The target is an XkdX family protein from Bacillales, and the sequence used here may be just one domain of it. The site in question is mostly helical, with a mix of hydrophobic, polar and charged side chains.

Target sequence: MESDYPVFNASQMLRFVHQDAYLKWIYADLLKKGHDSETALEVLFNGNVLEDSAMTDEYELYAKKGDKH

The binder is a nanobody (VHH) that starts as: QVQLQESGGGLVQAGGSLRLSCAASGSLGRSWATGWYRQAPGKQRELVAVILGGFTPYADSVKGRFTISRDNAKNTVYLQMDSLRPEDTAVYYCNAGRALREELQYWGQGTQVTVSS

Predicted complex (target, then binder):
Amino acid sequence: MESDYPVFNASQMLRFVHQDAYLKWIYADLLKKGHDSETALEVLFNGNVLEDSAMTDEYELYAKKGDKH
Amino acid sequence: QVQLQESGGGLVQAGGSLRLSCAASGSLGRSWATGWYRQAPGKQRELVAVILGGFTPYADSVKGRFTISRDNAKNTVYLQMDSLRPEDTAVYYCNAGRALREELQYWGQGTQVTVSS
């Protein structure tokens, strides 16, 4: 049950965001509003990945073994 | 397959308002972004506003004057345009795209907005 939630990773989320024109545009807008990169990525993760199982599945495709902190 | 139909365009005086609608024939889930583009004569088409999840970014040229919103029950996205200027004159296009699936993008036929001085 707890394993159904994806884990936020900034590098993984950055790769995820760069695959879509709309997500890239929203990310750029968050940076213009003064958020640093990691904060912007976490906001998008929380709002788009955690709340949508299809997005979670797509997000998981961008995990890499080297992505641990 | 999703079909998009824009409505609400027309001729309006500067300073006036219009509300554009984009009705989708199929269900659009949370992973679908819906956006408004516009194209003025002799210019490249530009992205004006997007709604995806809780995020509603705007182009700088319309920020504070335009508001994008969604009615999930009607499967419709709106663009409320206030304080219109002659430079807002363009054909406005609705686009719906599935995130990470660039091949799943659908366009409306466009609606003309003309702002006279």

All the structures and outcomes that follow are computed, and none has been measured in an experiment. Residues are numbered sequentially along each chain, not by an antibody scheme, and CDR1 to CDR3 are the nanobody's binding loops. Every substitution is in the binder, and each variant is built from and compared with the best design so far, called the working design.

Problem: The starting design cannot be placed reliably on the target, so Gly53 in CDR2 has no known partners. Should Gly53→Pro be considered a gain-of-binding variant?

Solution: No, it is predicted to lose binding, and the starting design stays. The placement is still uncertain, so contacts cannot explain the loss. Proline may restrict a backbone that needs glycine's freedom.

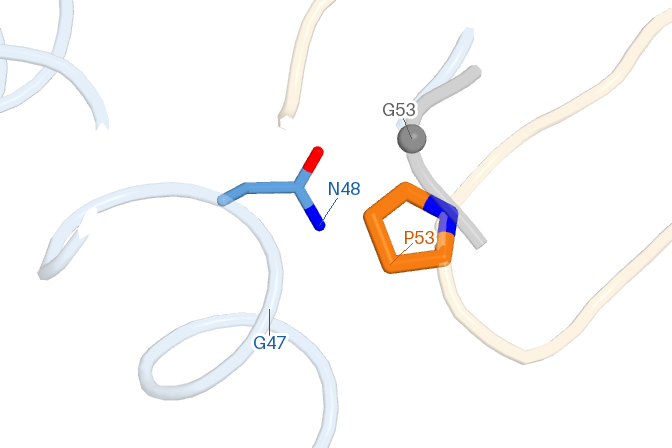
Gly53→Pro with target Gly47 and Asn48, showing the old side chain in gray, the new one in orange and target residues in blue. Only one of the repeated predictions is pictured each time, with dashes for its possible hydrogen bonds; the description keeps to bonds found in a majority of the models.

Problem: Gly97 in CDR3 likewise has no assignable contacts. Does Gly97→Gln leave the target bound more firmly?

Solution: Yes, more firmly in the prediction, and this becomes the working design. The nanobody now takes a well-defined position, with Gln97 resting against target Tyr22. A side chain here probably gives that aromatic ring a surface that glycine could not offer.

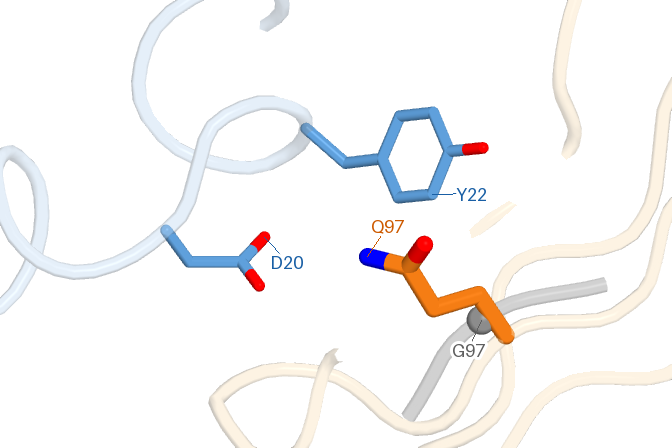
Gly97→Gln with target Asp20 and Tyr22.

Problem: Ala99 in CDR3 lies against target Met55. Could Ala99→Val weaken the interaction?

Solution: Unlikely; predicted binding stays similar, and the substitution is not kept. Valine reaches target Asp20 and Leu23 as well as Met55, and binder Arg30 gains a salt bridge to target Glu51. However, binder Leu52 and Phe55 lose their respective contacts with target Leu23 and Asn48, so the gains and losses may cancel.

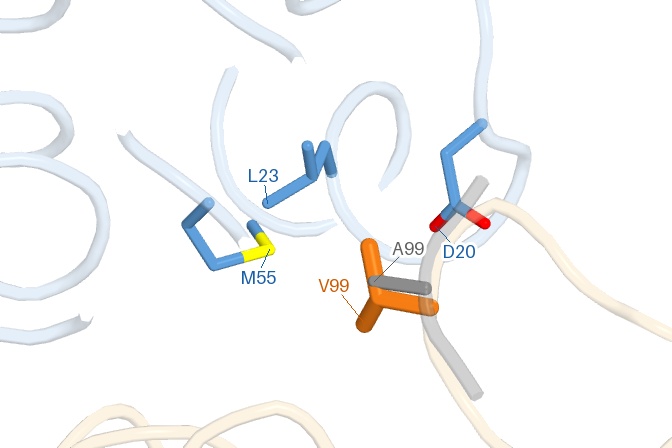
Ala99→Val with target Asp20, Leu23 and Met55.

Problem: Arg30 in CDR1 hydrogen-bonds to the backbone of target Gly47 and leans on target Glu51. Is it true that Arg30→Asn would leave binding unaffected?

Solution: Yes, computed binding is essentially unaffected, and the working design keeps arginine. Asn30 instead makes a backbone hydrogen bond to target Asp52, while binder Leu100 loses touch with target Tyr62. This looks like an even trade of one polar anchor for another.

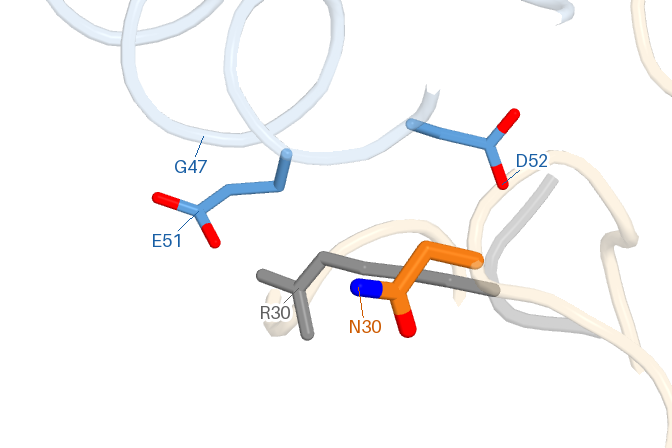
Arg30→Asn with target Gly47, Glu51 and Asp52.

Problem: Gly53 in CDR2 now grazes target Gly47 and Asn48. Where does Gly53→Tyr stand relative to the working design?

Solution: Behind it in predicted binding, and the complex no longer has a trustworthy arrangement. With both proline and tyrosine faring worse, this position may need glycine's small size or its flexible backbone.

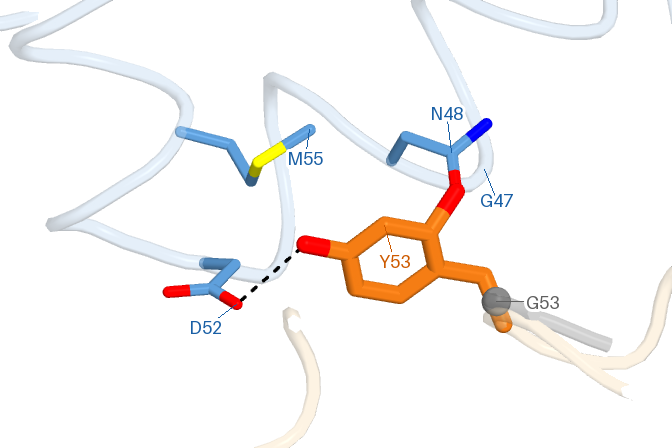
Gly53→Tyr with target Gly47, Asn48, Asp52 and Met55.

Problem: In CDR2, Leu52 sits against target Leu23 and Ile26, while Ala59 just brushes target Trp25. Should Leu52→Pro with Ala59→Ile count as a gain in binding?

Solution: No, the predicted loss is large, and the nanobody's position becomes uncertain. Proline could remove a hydrophobic contact and distort the loop, but its effect cannot be separated from that of isoleucine.

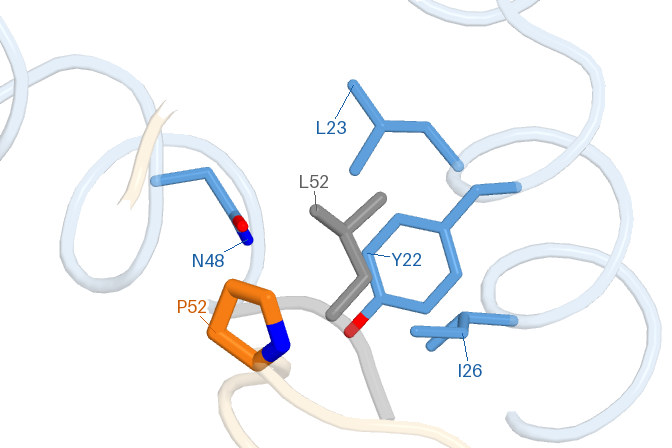
Leu52→Pro with target Tyr22, Leu23, Ile26 and Asn48.

Problem: Arg30 in CDR1 contacts target Gly47 and Glu51, whereas Gly54 in CDR2 has no consistent partner. Do Arg30→Asn and Gly54→Arg together hold the target more firmly?

Solution: Yes, far more firmly by prediction, and both are carried forward. Asn30 nestles against target Asp52 and makes a backbone hydrogen bond to it, while Arg54 lies over target Gly47 and forms a salt bridge with Glu51. Binder Leu100 again loses target Tyr62.

Since Arg30→Asn alone is neutral, the gain points to Arg54, at least with Asn30 present. CDR2 seems to take over the patch that Arg30 vacates, so the binder engages both neighboring acidic residues.

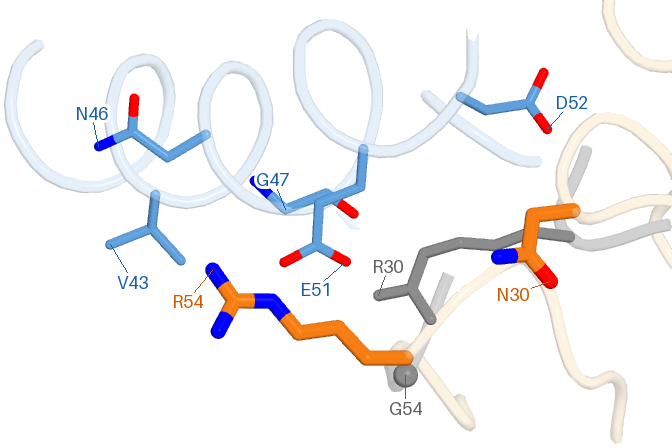
Arg30→Asn and Gly54→Arg with target Gly47, Glu51 and Asp52.

Problem: Binder Asn30 now engages target Asp52, and binder Arg54 meets target Gly47 and Glu51. Could Asn30→Arg with Arg54→Glu weaken the interaction?

Solution: Yes, it is expected to weaken it greatly. Arg30 recovers its old contacts with target Gly47 and Glu51, but Glu54 finds no lasting partner, and binder Arg101 loses its salt bridge to target Glu58. Repulsion between Glu54 and target Glu51 is a plausible contributor.

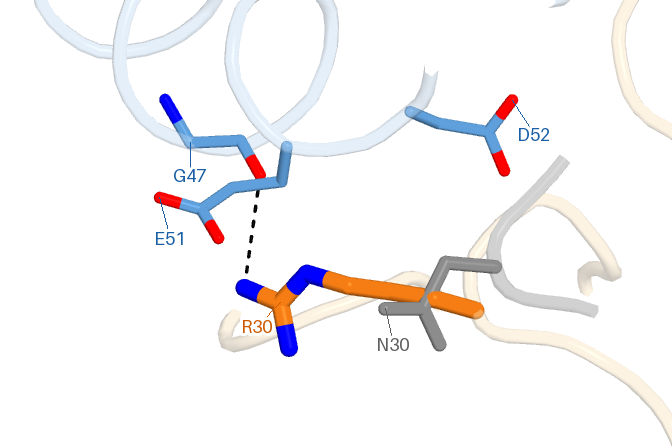
Asn30→Arg with target Gly47, Glu51 and Asp52.

Problem: Ser31 in CDR1 rests on target Met55, and Tyr58 in CDR2 skims target Trp25. Would Ser31→Arg with Tyr58→Val leave binding unaffected?

Solution: No, modelled binding drops sharply, and no dependable complex emerges. Arginine may be too large for the space beside target Met55, or the tyrosine ring may help support CDR2. The pair leaves both possibilities open.

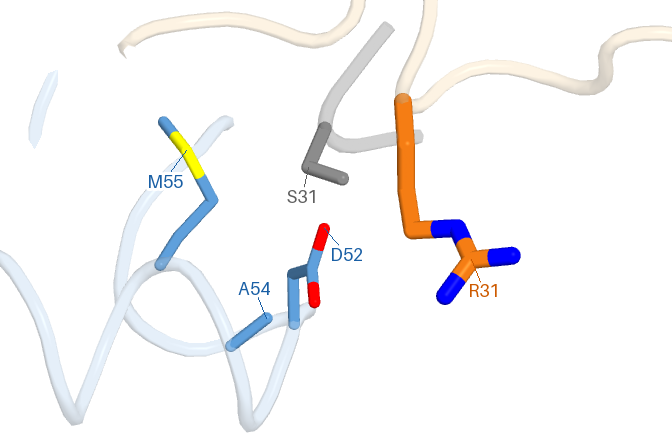
Ser31→Arg with target Asp52, Ala54 and Met55.

Problem: Arg54 in CDR2 covers target Gly47 and pairs with Glu51, while Arg101 in CDR3 pairs with target Glu58. Where does a variant with Arg54→Phe and Arg101→Gly stand?

Solution: Far behind the working design in predicted binding, with no reliable placement. Neither new residue can form a salt bridge, which probably matters on such an acidic surface, though the share of each is unknown.

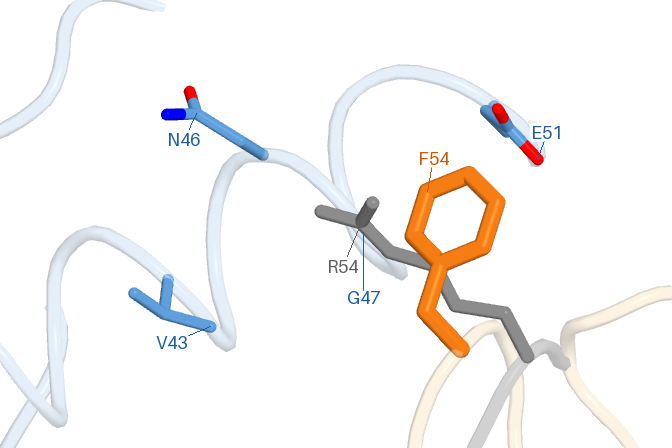
Arg54→Phe with target Val43, Asn46, Gly47 and Glu51.

Problem: Ala59 in CDR2 hardly reaches target Trp25, and Ala99 in CDR3 contacts target Met55. Is Ala59→Val with Ala99→Val a gain-of-binding variant?

Solution: Yes, it gains predicted binding and becomes the working design. Val59 settles against target Trp25, and Val99 spans target Asp20, Leu23 and Met55. The somewhat larger hydrophobic side chains probably fill space that alanine leaves empty. The earlier tie for Ala99→Val hints at a role for Val59, but that test used a different working design, so neither gets sole credit.

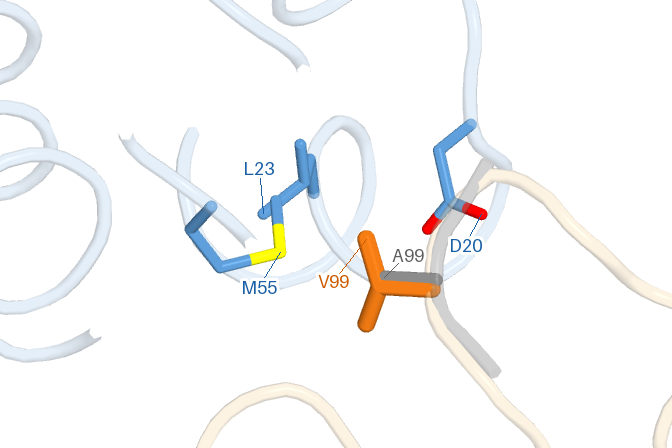
Ala99→Val with target Asp20, Leu23 and Met55.

Problem: Val59 in CDR2 now sits against target Trp25. Does Val59→Leu leave the target bound more firmly?

Solution: No, about as firmly according to the prediction, so valine stays. Leucine makes only glancing contact with the tryptophan, but binder Pro57 now meets target Asp29, and binder Asn95 hydrogen-bonds to target Tyr22. These additions may offset the looser local fit.

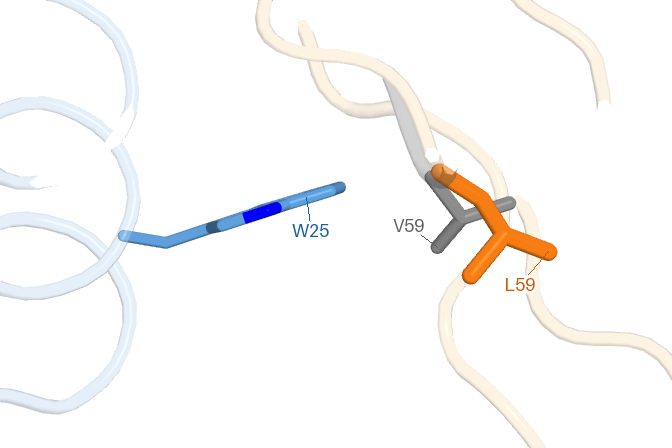
Val59→Leu with target Trp25.

Problem: Asn30 in CDR1 lies against target Asp52 and makes a backbone hydrogen bond to it. Could Asn30→Lys weaken the interaction?

Solution: Yes, weaker binding is predicted. Lys30 still touches target Asp52, but the backbone hydrogen bonds to it from binder positions 30 and 31 both disappear. Binder Arg98 also stops packing against target Glu58. Lysine may shift the loop without supplying the alternative hydrogen bond that arginine made when it tied with asparagine. A positive charge near an acid does not guarantee a salt bridge.

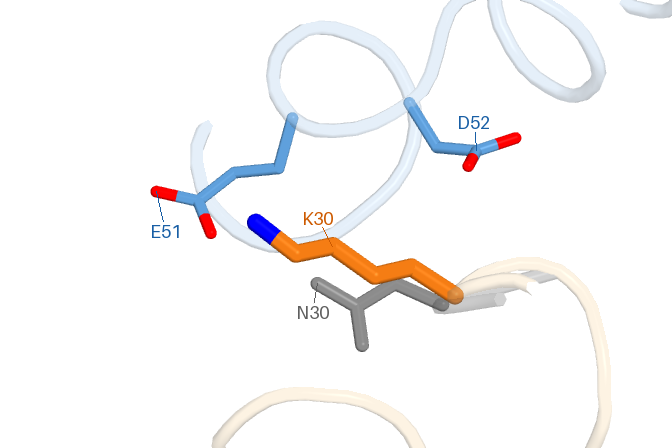
Asn30→Lys with target Glu51 and Asp52.

Problem: In CDR2, Phe55 nests among target Ile26, Val43, Leu44 and Gly47, and Tyr58 lightly touches target Trp25. Is it true that Phe55→Tyr with Tyr58→Met would leave binding unaffected?

Solution: No, computed binding falls steeply. Tyr55 keeps the hydrophobic partners but loses target Gly47, Met58 only skims target Trp25, and binder Arg98 loses its packing against target Glu58. These modest changes do not fully explain so large a drop. A hydroxyl in a greasy patch could be costly, as could losing the ring at binder position 58.

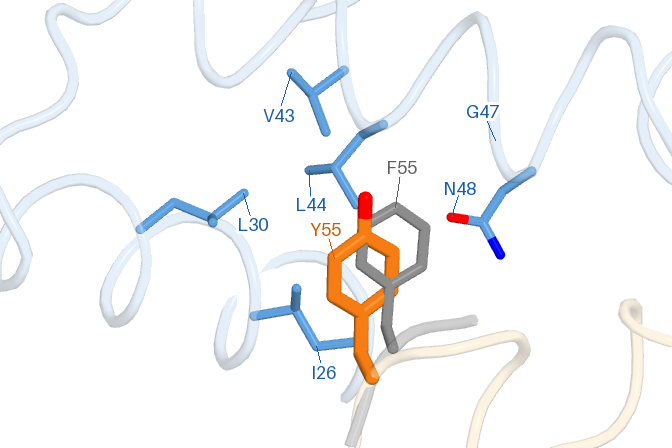
Phe55→Tyr with target Ile26, Val43, Leu44 and Gly47.

Problem: Tyr58 in CDR2 brushes target Trp25, and Arg101 in CDR3 forms a salt bridge with target Glu58. Where does Tyr58→Phe with Arg101→Asn stand against the working design?

Solution: Far behind in modelled binding. Phe58 keeps the faint contact, but Asn101 has no stable partner. Binder Arg98 also packs against target Glu58 no longer, although binder Pro57 picks up target Asp29. A poorer hold on the glutamate is a likely cause, but a role for the tyrosine hydroxyl cannot be excluded.

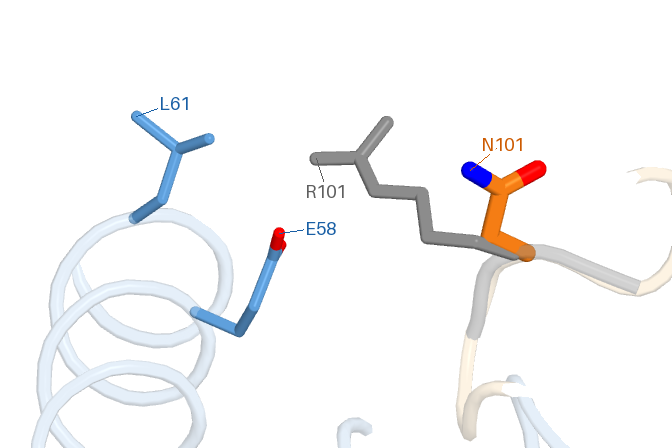
Arg101→Asn with target Glu58 and Leu61.

Problem: Asn30 in CDR1 engages target Asp52, while Arg101 in CDR3 pairs with target Glu58. Should Asn30→Arg with Arg101→Lys be considered a gain in binding?

Solution: No, a large loss is predicted. Arg30 forms a salt bridge with target Glu51 and touches Asp52, but lacks the backbone hydrogen bond. Lys101 scarcely reaches target Glu58, and binder Arg98 loses its packing there. Either substitution could be responsible, though the contacts suggest that lysine's charge does not replace arginine's reach and hydrogen-bonding geometry.

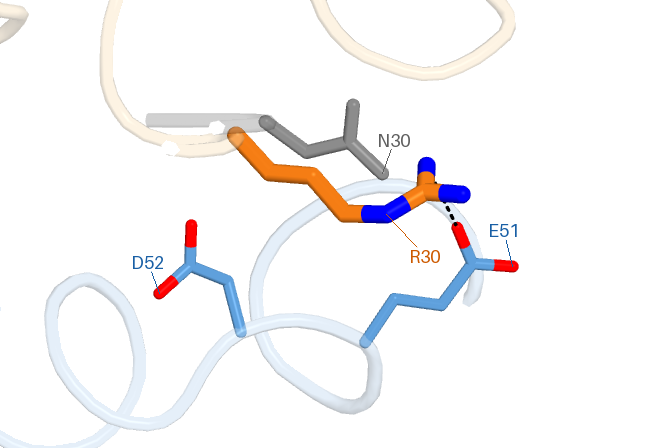
Asn30→Arg with target Glu51 and Asp52.

Problem: Phe55 in CDR2 contacts target Ile26, Val43, Leu44 and Gly47, and Arg98 in CDR3 lies along target Glu58 in a salt bridge. Do Phe55→Met and Arg98→Gln leave the target held more firmly?

Solution: No, much less firmly by prediction. The binder's new methionine touches target Ile26, Leu30 and Val43 but misses Leu44 and Gly47, and Gln98 makes no persistent contact. Exchanging a broad ring for a flexible chain and removing a charge pair may both contribute.

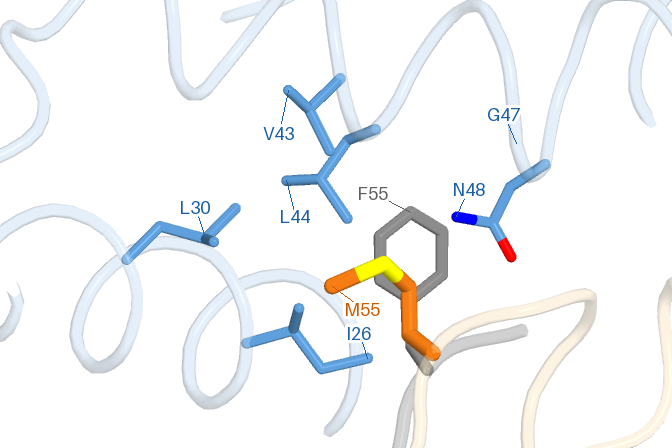
Phe55→Met with target Ile26, Leu30, Val43, Leu44 and Gly47.

Problem: Ala33 in CDR1 sits against target Tyr22. Leu100 in CDR3 contacts target Phe16, Gln19, Asp20 and Glu58, with a backbone hydrogen bond to Asp20. Could Ala33→Met with Leu100→Asn weaken the interaction?

Solution: Yes, the expected weakening is severe, and the binder has no clear position on the target. Methionine may crowd the tyrosine, and polar asparagine may fill leucine's niche poorly, but neither is tested alone.

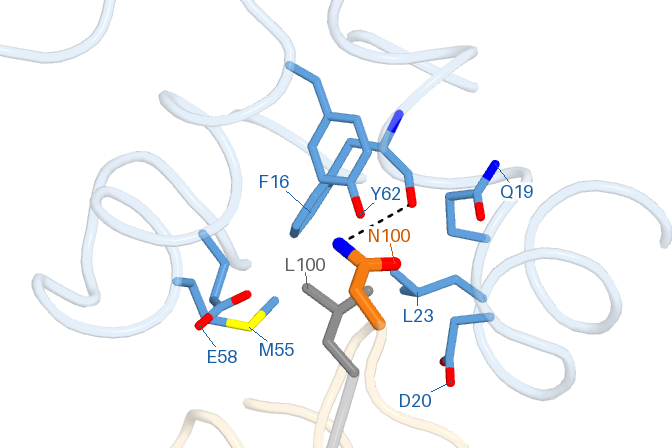
Leu100→Asn with target Phe16, Gln19, Asp20 and Glu58.

Problem: Gly29 in CDR1 grazes target Asp52, and Val50 in CDR2 rests on target Tyr22 and Trp25. Would Gly29→Arg with Val50→Asn leave binding unaffected?

Solution: No, predicted binding drops a long way, and the complex is too uncertain to read contacts from. Asparagine may suit the aromatic patch less well than valine does, while arginine could disturb the shape of CDR1.

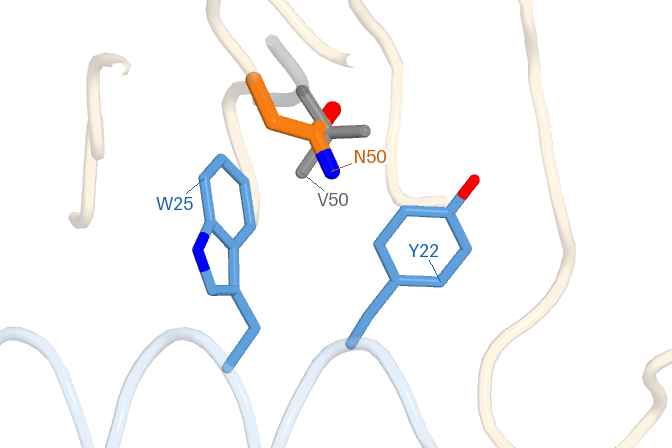
Val50→Asn with target Tyr22 and Trp25.

The best design overall carries Arg30→Asn, Gly54→Arg, Ala59→Val, Gly97→Gln and Ala99→Val. It is predicted to bind far better than the start, and its interface is modelled with confidence.

Final sequence: QVQLQESGGGLVQAGGSLRLSCAASGSLGNSWATGWYRQAPGKQRELVAVILGRFTPYVDSVKGRFTISRDNAKNTVYLQMDSLRPEDTAVYYCNAQRVLREELQYWGQGTQVTVSS

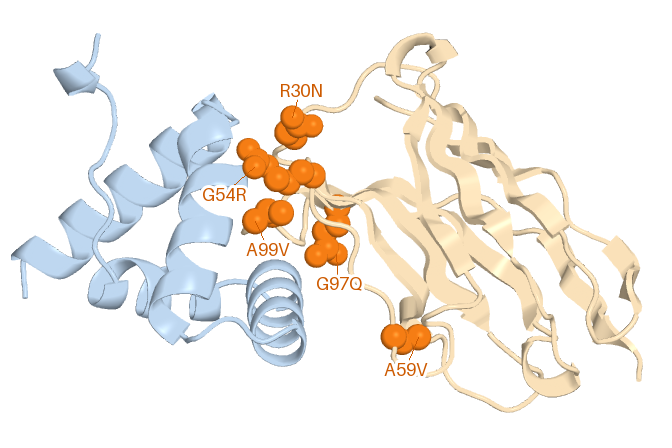
The final complex, with the target in pale blue, the binder in pale orange and side chains that differ from the start as orange spheres.

For this target, the predictions favor close hydrophobic packing combined with well-placed arginines. Binder Ala33, Leu47, Val50 and Gln97 gather around target Tyr22, which also hydrogen-bonds to framework Tyr37. Target Trp25 meets binder Leu47, Val50, Pro57 and Val59, with leucine also tolerated at 59. Binder Phe55 lays a nonpolar ring on target Ile26, Val43 and Leu44, while binder Val99 and Leu100 bring aliphatic side chains to target Phe16, Leu23 and Met55.

On the acidic surface, they favor arginine at binder position 54 for target Glu51, and at 98 and 101 for target Glu58. Target Asp52 is served by backbone hydrogen bonds from the binder's small polar Asn30 and Ser31. Framework Asp60 and Lys63 add salt bridges to target Lys32 and Asp29, respectively.

The clearest things to avoid in the binder are proline or tyrosine in place of Gly53, and lysine at 30. Less certainly, because the evidence comes from paired substitutions, the predictions also disfavor replacing the interface arginines, altering Leu52, Phe55 or Tyr58, adding bulk at 29, 31 or 33, and making Val50 or Leu100 polar.